The starting design is a 91-residue helical minibinder that lays its first and fourth helices against its target, a DUF493 domain-containing protein.

Target sequence: MSKEQNPEAFYTKLKSQLQDTTLWPAEYLYKFIIKSELNKIAEIEAIFNHLGAVIKTKESSNGKYTSVSINVRMKNPDQVIEKYKEVAKKIEGVISL

Starting design: NPEEARIRRLLLKLQLFAQQVARRYGAEFPDVFREILDLIDRFARENRDTISAESLLALFDDLKEPMEGFSGDAREIFELEIDEFEEEAAQ

Predicted starting complex, target first:
């Protein structure tokens, strides 16, 4: 059951929550966990740079993994979901939150 | 209620996080992930009608014991995010 997680089910649940609970536009916090590779970090940053995002990184204790936190003003829930999909398409192995 | 909505969003993200890590490391730590996913799933069912920051923080305390069964990459990834989830819930 858990192996068959459908990312569209998550997107549908998240979109519904965002629509029901938040007045848009609003600040949204993304977190992406990746292996600590400069090219992957740069690719994630490039997806958000033109939006005026505040981007922070934190490495795991052994430095092998990086959490990329992105605080950004989003217009609506559809835009929030669009960016999750763009990251998932462009960056392999990302854990998206 | 805005506070309850915030906590439900954190629960959804915790569920997504745990499922994603279990997909990658579940074969290496099958008993640990089974316990973690069961705890989260039970919490979601027990708090279906109402949820609070205090109840979610208690879940994080419950997760600490099975997390001791992690090592290597799974431990690094889980520790990296669980502390941040706890901080967000406490706000």
């Amino acid at each position: 059951m858990s192996k068959e997680q459908n990312p569209e089910a998550f997107y549908t649940k998240l979109k519904s929550q965002l629509q029901d609970t938040t007045l848009w536009p609003a600040e949204y916090l993304y977190k992406f966990i990746i292996k600590s590779e400069l090219n992957k970090i740069a690719e994630i940053e490039a997806i958000f740079n033109h939006l005026g995002a505040v981007i922070k990184t934190k490495e795991s204790s052994n430095g092998k993994y990086t959490s990329v936190s992105i605080n950004v003003r989003m217009k609506n829930p559809d835009q929030v979901i669009e960016k999750y999909k763009e990251v998932a398409k462009k960056i392999e192995g990302v854990i998206s939150l | 209620n805005p506070e309850e909505a915030r906590i439900r969003r954190l629960l959804l993200k915790l569920q997504l996080f745990a499922q994603q890590v279990a997909r990658r490391y579940g074969a290496e730590f099958p008993d640990v992930f089974r316990e973690i996913l069961d705890l989260i799933d039970r919490f979601a069912r027990e708090n279906r009608d109402t949820i609070s920051a205090e109840s979610l923080l208690a879940l994080f305390d419950d997760l600490k014991e099975p997390m001791e069964g992690f090592s290597g990459d799974a431990r690094e990834i889980f520790e990296l995010e669980i502390d941040e989830f706890e901080e967000e819930a406490a706000q």

Helix 1 meets the target's hydrophobic Phe10, Leu14, Ile95 and Leu97. Helix 4 crosses the target strands bearing Lys31 and Tyr65 and reaches the loop from Ser60 to Lys64. All structures and effects described here are model predictions, untested by experiment. Mutations are always in the binder, and each mutant is built from and compared with the best design so far.

What happens when Leu16, which rests against target Phe10 from helix 1, becomes Tyr? The mutant is predicted to bind more tightly and becomes the best design so far. Tyrosine keeps that contact and adds target Pro7 and Ser96, probably because its larger ring spans more of the surface.

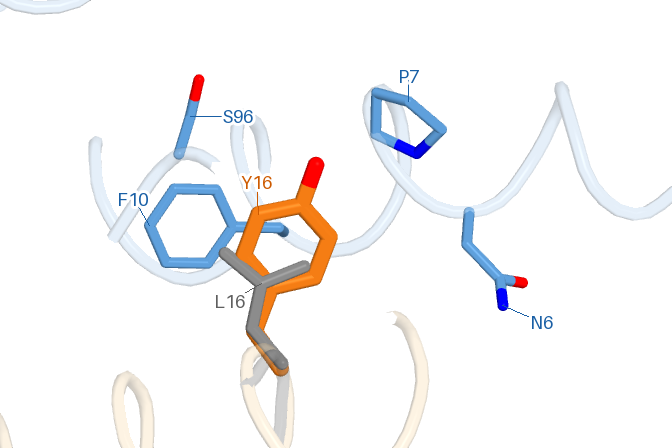
Leu16 to Tyr, with the old side chain gray, the new one orange, and target residues including Pro7, Phe10 and Ser96 blue. Only one of the repeated predictions is pictured each time, with dashes for its possible hydrogen bonds; only those that persist from model to model count as bonds in the text.

How do Lys13 to Gln and Tyr25 to Phe fare in helix 1? The lysine hydrogen-bonds to target Tyr28 and the Leu29 backbone, and the tyrosine to target Tyr65. The pair is predicted to be tolerated, but is not kept. Glutamine retains the Tyr28 bond, which may suffice, while phenylalanine only grazes Tyr65.

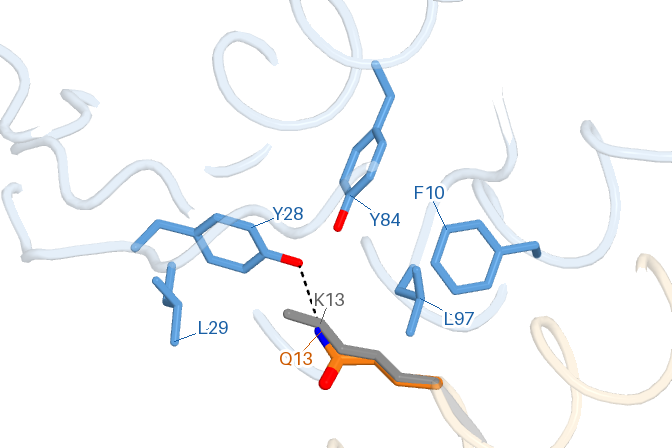
Lys13 to Gln beside target Tyr28, Leu29 and Leu97.

What about Leu37 to Phe with Glu84 to Arg? Leu37 in helix 2 has no lasting target contact, while Glu84 in helix 4 forms a salt bridge with target Lys31. Together they are predicted to be advantageous, and both are carried forward. Arg84 hydrogen-bonds to target Ser67 and Ser69, and binder Glu81 takes up a bridge to Lys31. Phe37 stays off the interface, but neither mutation can be credited alone.

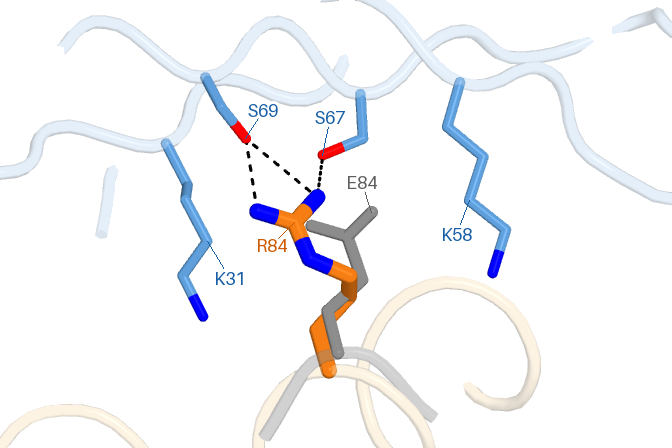
Glu84 to Arg among target Lys31, Lys58, Ser67 and Ser69.

What follows from Ile77 to Ala and Leu80 to Arg in helix 4? Ile77 touches target Tyr65 and Ile95, and Leu80 lies against target Lys58, Ser60 and Tyr65 through Ser67. This mutant is predicted to bind far more weakly and is dropped. It cannot be placed reliably on the target, so its contacts are unknown. Shrinking one hydrophobic side chain and putting a positive charge near Lys58 plausibly unseats the helix.

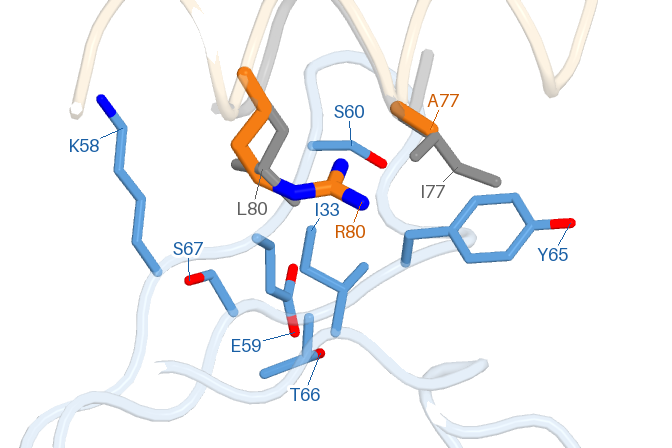
Ile77 to Ala and Leu80 to Arg, overlaid on the earlier design's pose, near target Ile33, Lys58 and Tyr65.

What if Arg9 becomes Lys, Glu76 becomes Ile and Phe85 becomes Val? Arg9 touches target Leu14 and Leu18 and hydrogen-bonds to Thr21 and Thr22. Glu76 bonds to the target's Ser60 loop, and Phe85 meets target Leu97. Weaker binding is predicted, and the set is discarded. Lys9 keeps only Leu14, Ile76 touches only target Asn62, and Val85 loses contact. Any of these losses could contribute.

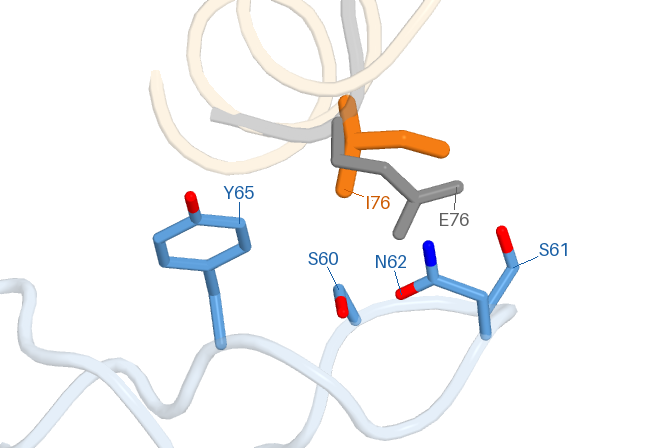
Glu76 to Ile beside target Ser60, Ser61, Asn62 and Tyr65.

How does Glu76 to Thr do on its own? The glutamate hydrogen-bonds to target Ser60 and the backbone of Ser61 and Asn62. Predicted binding is about the same, so Glu76 stays. Threonine bonds to Asn62 and touches target Tyr65, suggesting that a smaller polar group can also serve this loop.

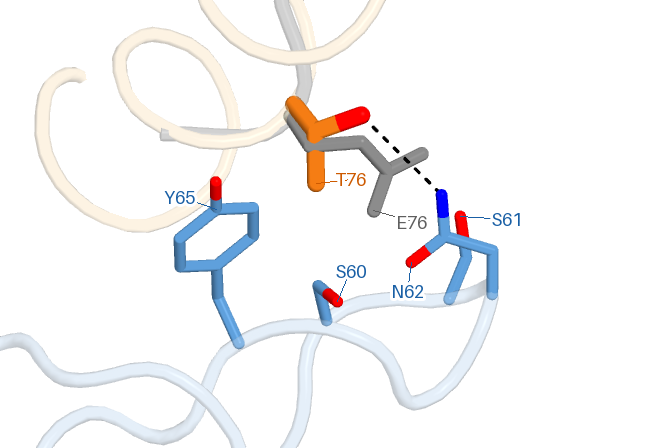
Glu76 to Thr with target Ser60, Asn62 and Tyr65.

What comes of Ile77 to Pro with Phe85 to Met? The isoleucine contacts target Tyr65 and Ile95, and the phenylalanine target Leu97. The pair is predicted to be damaging and is set aside. Both replacements keep those partners, but binder Asp73 loses its hydrogen bond to Tyr65, and binder Lys13 its bond to target Leu29. Proline, lacking a backbone hydrogen-bond donor, may distort helix 4.

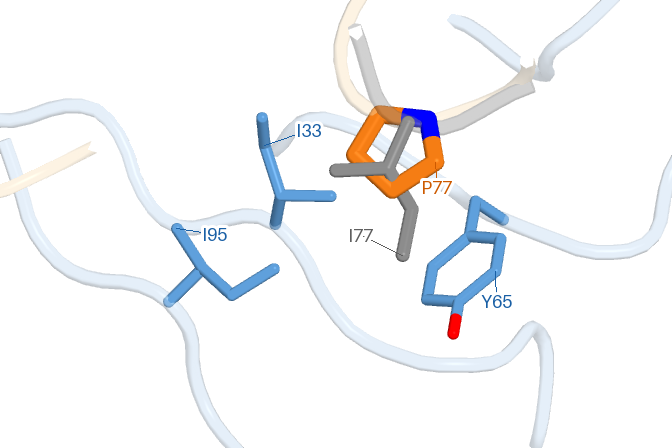
Ile77 to Pro near target Ile33, Tyr65 and Ile95.

What do Arg24 to Gln, Asp38 to Ser and Arg84 to Glu do together? Arg24 bonds to the target backbone at Gly93 and Val94, Asp38 in helix 2 is off the interface, and Arg84 bonds to target Ser67 and Ser69. Little change in binding is predicted, and none is kept. Gln24 shifts to target Met1, while Glu84 takes the bridge to target Lys31 back from binder Glu81. Position 84 seems to have partners for either charge.

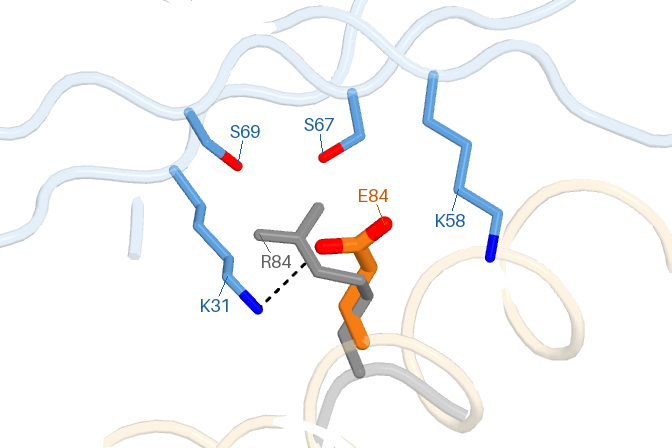
Arg84 to Glu among target Lys31, Lys58, Ser67 and Ser69.

How does helix 1 respond to Tyr16 to Gln, Gln20 to Thr and Arg24 to Tyr? Tyr16 touches target Pro7 and Phe10, while the other two bond to the backbone of the target's tail. The trio is predicted to be tolerated, though it is not adopted. Gln16 meets target Phe10 and Leu97, Thr20 touches target Ile95, and Tyr24 reaches target Met1 and the Lys3 backbone. These new contacts may offset the lost ones.

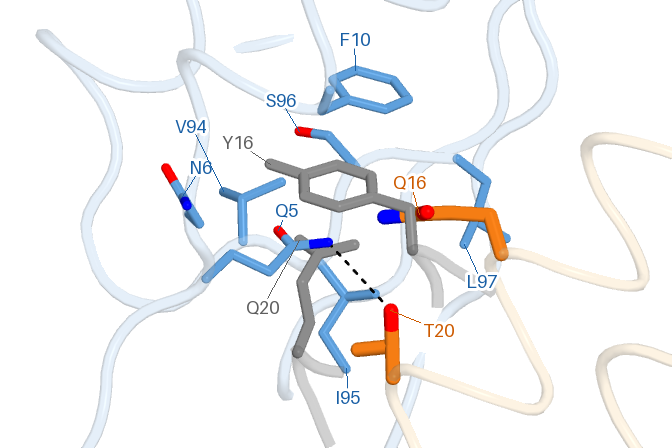
Tyr16 to Gln and Gln20 to Thr near target Phe10, Ile95, Ser96 and Leu97.

What is the effect of Lys13 to Ile with Ile77 to Glu? The binder's lysine bonds to target Tyr28 and Leu29, and Ile77 sits against target Tyr65 and Ile95. The mutant is predicted to bind much more weakly and is rejected. Ile13 touches only target Phe10, and binder Phe17 loses target Ile33 and Leu97. Glu77 keeps its neighbours and bonds to Tyr65, but a charge in this hydrophobic spot may be costly, as may the lost bonds at position 13.

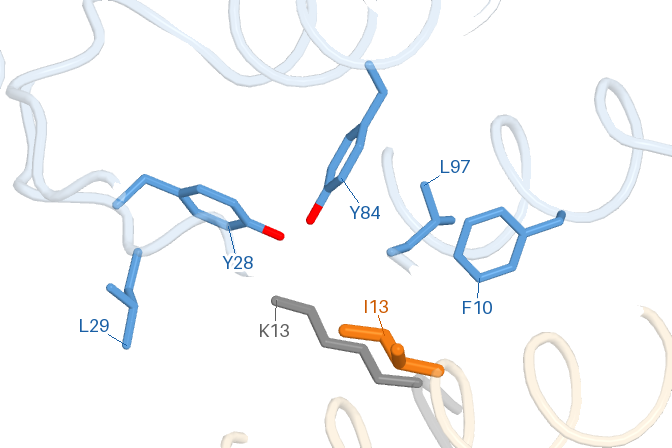
Lys13 to Ile with target Phe10, Tyr28 and Leu29.

What happens with Tyr25 to Leu, Asp73 to Tyr and Glu76 to Gln? Tyr25 now just brushes target Tyr65. Asp73 bonds to that tyrosine and forms a salt bridge with target Lys64, while Glu76 holds the neighbouring loop. The combination is predicted to be severely damaging and goes no further. Leu25 makes no lasting contact, Gln76 preserves the loop bonds, and Tyr73 merely leans on Tyr65. Losing the aspartate's polar interactions is the likeliest cause, though it is not isolated.

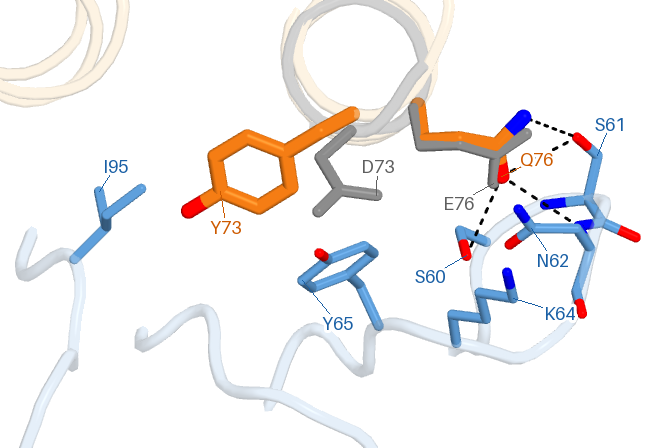
Asp73 to Tyr and Glu76 to Gln near target Ser60, Asn62, Lys64 and Tyr65.

What if Leu12 and Leu80 both become Tyr? Leu12 sits among target Phe10, Lys13 and Leu14, and Leu80 against the strand carrying target Tyr65. Far weaker binding is predicted, so both leucines stay. Tyr12 bonds to the target's Ala9 backbone but loses Leu14, and Tyr80 retains only target Lys58 and Ser67. The rings may be too bulky to sit as the leucines do.

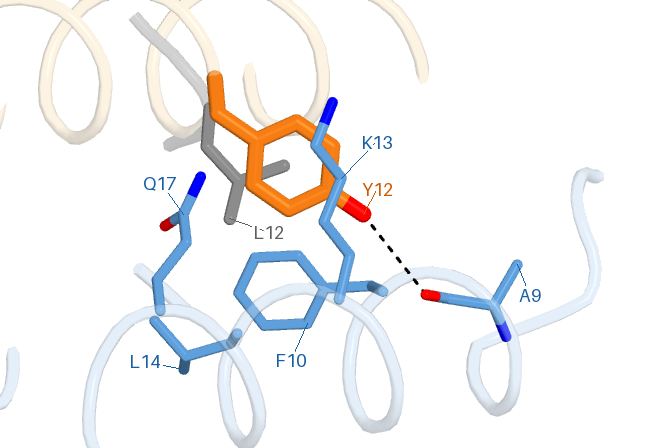
Leu12 to Tyr beside target Ala9, Phe10, Lys13 and Leu14.

How do Asp38 to Ser, Ser71 to Ala and Glu81 to Gly fare? Neither Asp38 nor the loop residue Ser71 steadily touches the target. Glu81 in helix 4 bridges to target Lys31, bonds to Ser67 and contacts Ile33 and Leu97. This mutant is predicted to bind more tightly and becomes the best design so far. Ser38 and Ala71 remain off the interface and Gly81 scarcely reaches it, but binder Leu80 gains target Ile33, and binder Lys13 gains target Phe10. Removing a charge beside hydrophobic residues may help, although other contacts are lost and the cause remains uncertain.

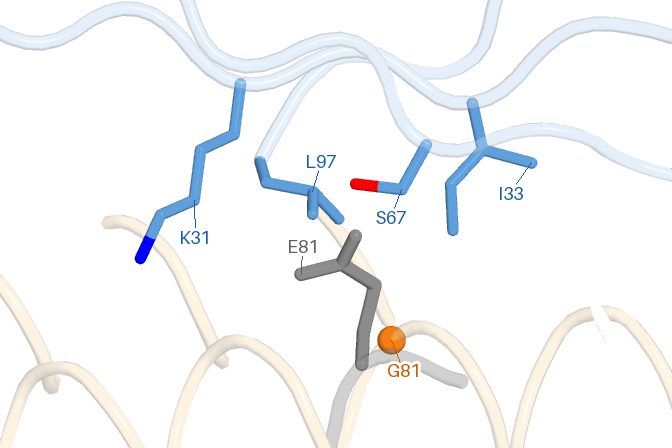
Glu81 to Gly near target Lys31, Ile33, Ser67 and Leu97.

What does Glu88 to Asp do in helix 4? The glutamate touches target Leu29 and pairs with target Lys31. The mutation is predicted to be neutral and is not retained. Aspartate keeps the salt bridge, so charge may matter more than length here.

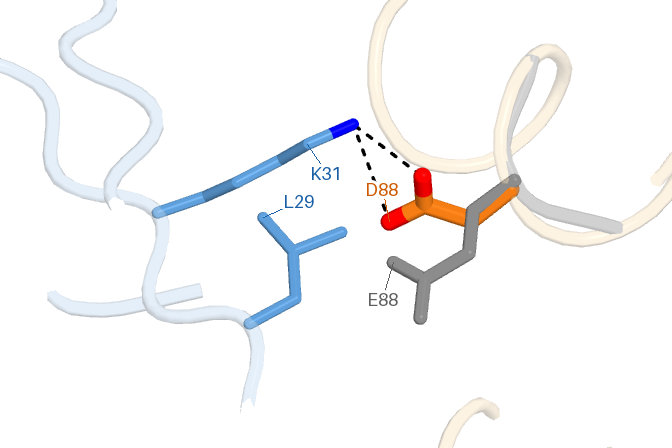
Glu88 to Asp beside target Leu29 and Lys31.

And Ala5 to Lys, where helix 1 touches target Thr21? Predicted binding hardly moves, and Ala5 remains. Lysine makes the same contact, its extra length apparently finding no further partner.

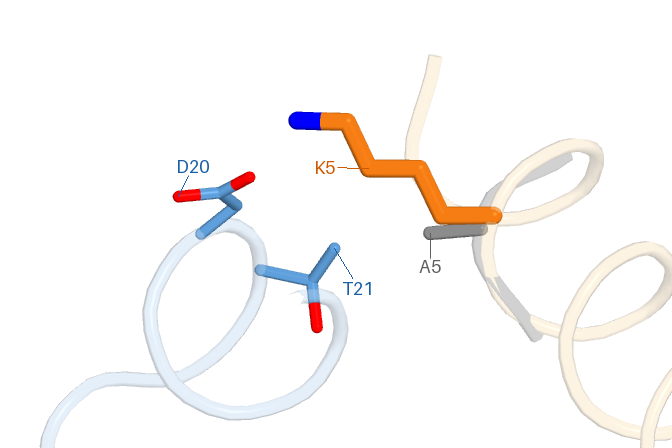
Ala5 to Lys near target Asp20 and Thr21.

What results from Arg9 to Tyr with Gln20 to Ile? Arg9 hydrogen-bonds to target Thr21 and Thr22, and Gln20 to the target's Ser96 backbone. The pair is predicted to be strongly damaging and is dropped. Tyr9 touches target Leu14 and bonds to target Tyr28, which loses its bond to binder Lys13. Ile20 keeps only target Ile95. Helix 1 probably suffers from losing polar anchors at separate points along its length.

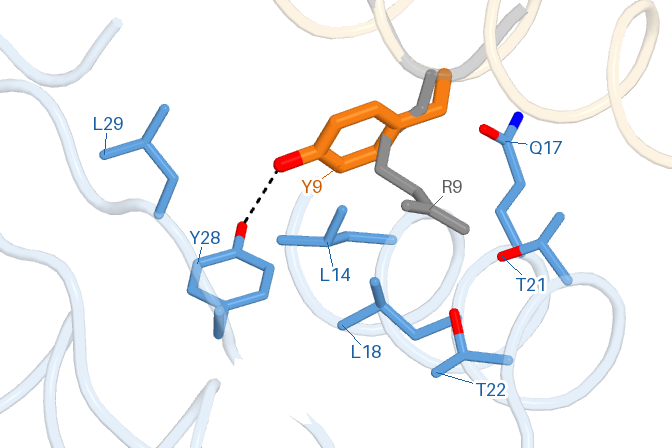
Arg9 to Tyr among target Leu14, Thr21, Thr22 and Tyr28.

How does Gln19 to Ser turn out, at a helix 1 position that now lacks a steady target contact? It is predicted to be tolerated, without displacing the best design so far. Serine touches target Gln5, a peripheral contact that seems to add little.

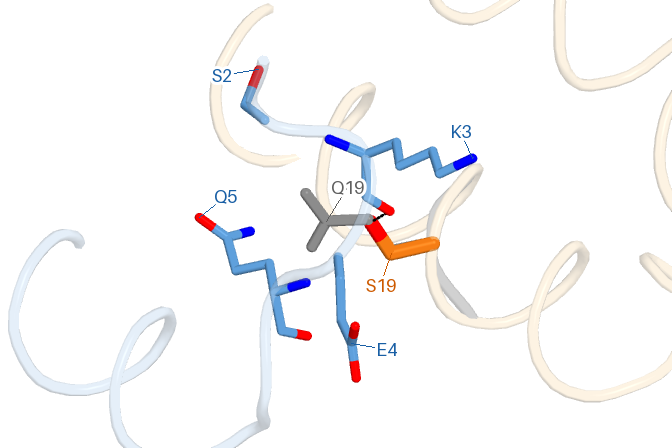
Gln19 to Ser beside target Ser2 through Gln5.

What about Leu80 to Tyr with Phe85 to Tyr? Leu80 now contacts target Ile33, Ser60 and Tyr65 through Ser67, while Phe85 rests on target Leu97. The mutant is predicted to bind more weakly and is not kept. Tyr85 holds Leu97, and Tyr80 gains hydrogen bonds to target Ser67 and the Lys58 backbone but leaves Tyr65. Binder Asp73 and Glu76 lose some loop contacts, suggesting that added bulk disturbs the fit.

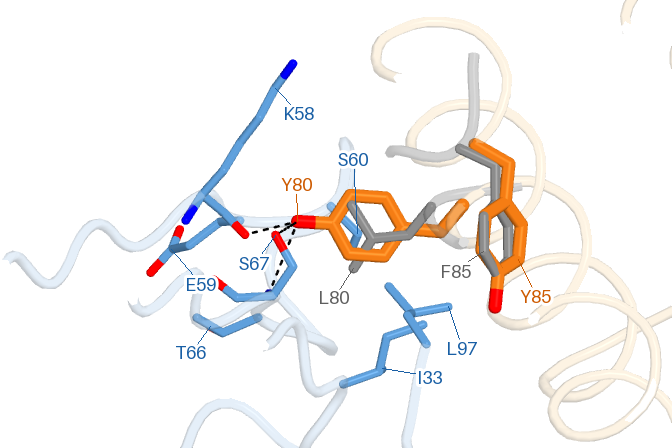
Leu80 to Tyr and Phe85 to Tyr with target Ile33, Lys58, Ser67 and Leu97.

What follows from Gln19 to Ser, Arg23 to Asp and Arg24 to Glu? Of these helix 1 residues, only Arg24 steadily engages the target, at Gly93 and Ile95. Binding is predicted to be essentially unchanged, and none is adopted. Ser19 bonds to the target's Gln5 backbone, Asp23 skims target Met1, and Glu24 loses contact. The arginine's contacts again appear dispensable.

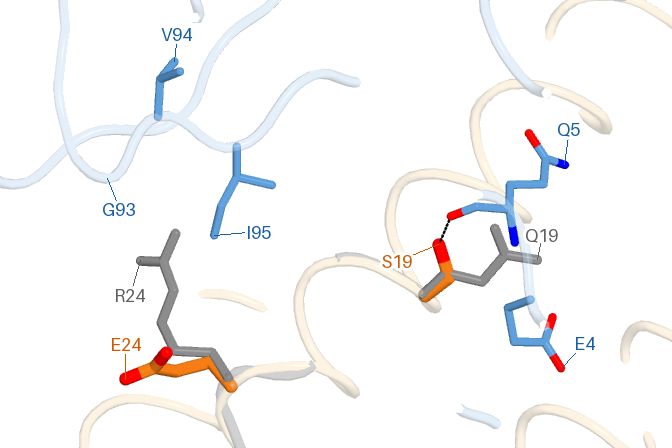
Gln19 to Ser and Arg24 to Glu near target Gln5, Gly93 and Ile95.

The best design overall carries Leu16 to Tyr, Leu37 to Phe, Asp38 to Ser, Ser71 to Ala, Glu81 to Gly and Glu84 to Arg. It is predicted to bind far more tightly than the start, with a confidently modelled interface.

Final design: NPEEARIRRLLLKLQYFAQQVARRYGAEFPDVFREIFSLIDRFARENRDTISAESLLALFDDLKEPMEGFAGDAREIFELGIDRFEEEAAQ

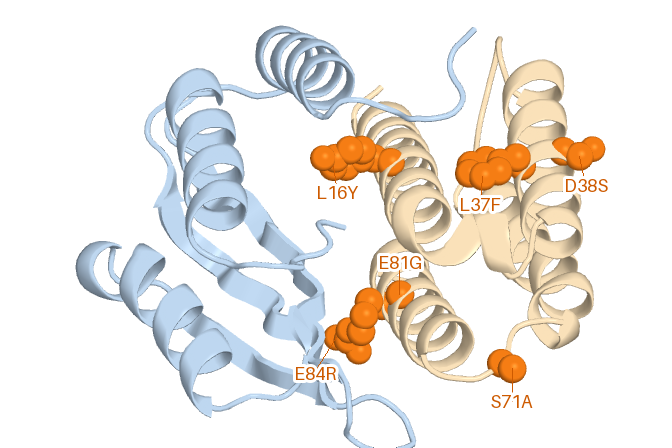
The whole final complex, with the target pale blue, the binder pale orange, and side chains that differ from the start as orange spheres.

Against this target, the predictions favor two helices with well-fitted hydrophobic side chains flanked by polar anchors. On helix 1, the clearest preference is tyrosine over leucine at 16, reaching target Pro7, Phe10 and Ser96. The other preferences come mostly from combined mutations and are less certain. They include leucine at 12, arginine at 9 for target Thr21 and Thr22, and a hydrogen-bonding side chain at 13 for target Tyr28. Binder Phe17 covers target Ile95 and Leu97 but is never varied.

On helix 4, the predictions favor aliphatic Ile77 and Leu80 around target Tyr65, Asp73 opposite target Lys64, a polar residue at 76 for the target's Ser60 loop, and Phe85 against target Leu97. Position 81 can be very small, either acid at 88 pairs with target Lys31, and binder positions 5, 19, 23 and 24 appear permissive. The mutants predicted to bind more weakly argue against charges at 77 or 80, proline at 77, tyrosine at 12 or 80, and stripping the polar anchors from 9, 13 or 73.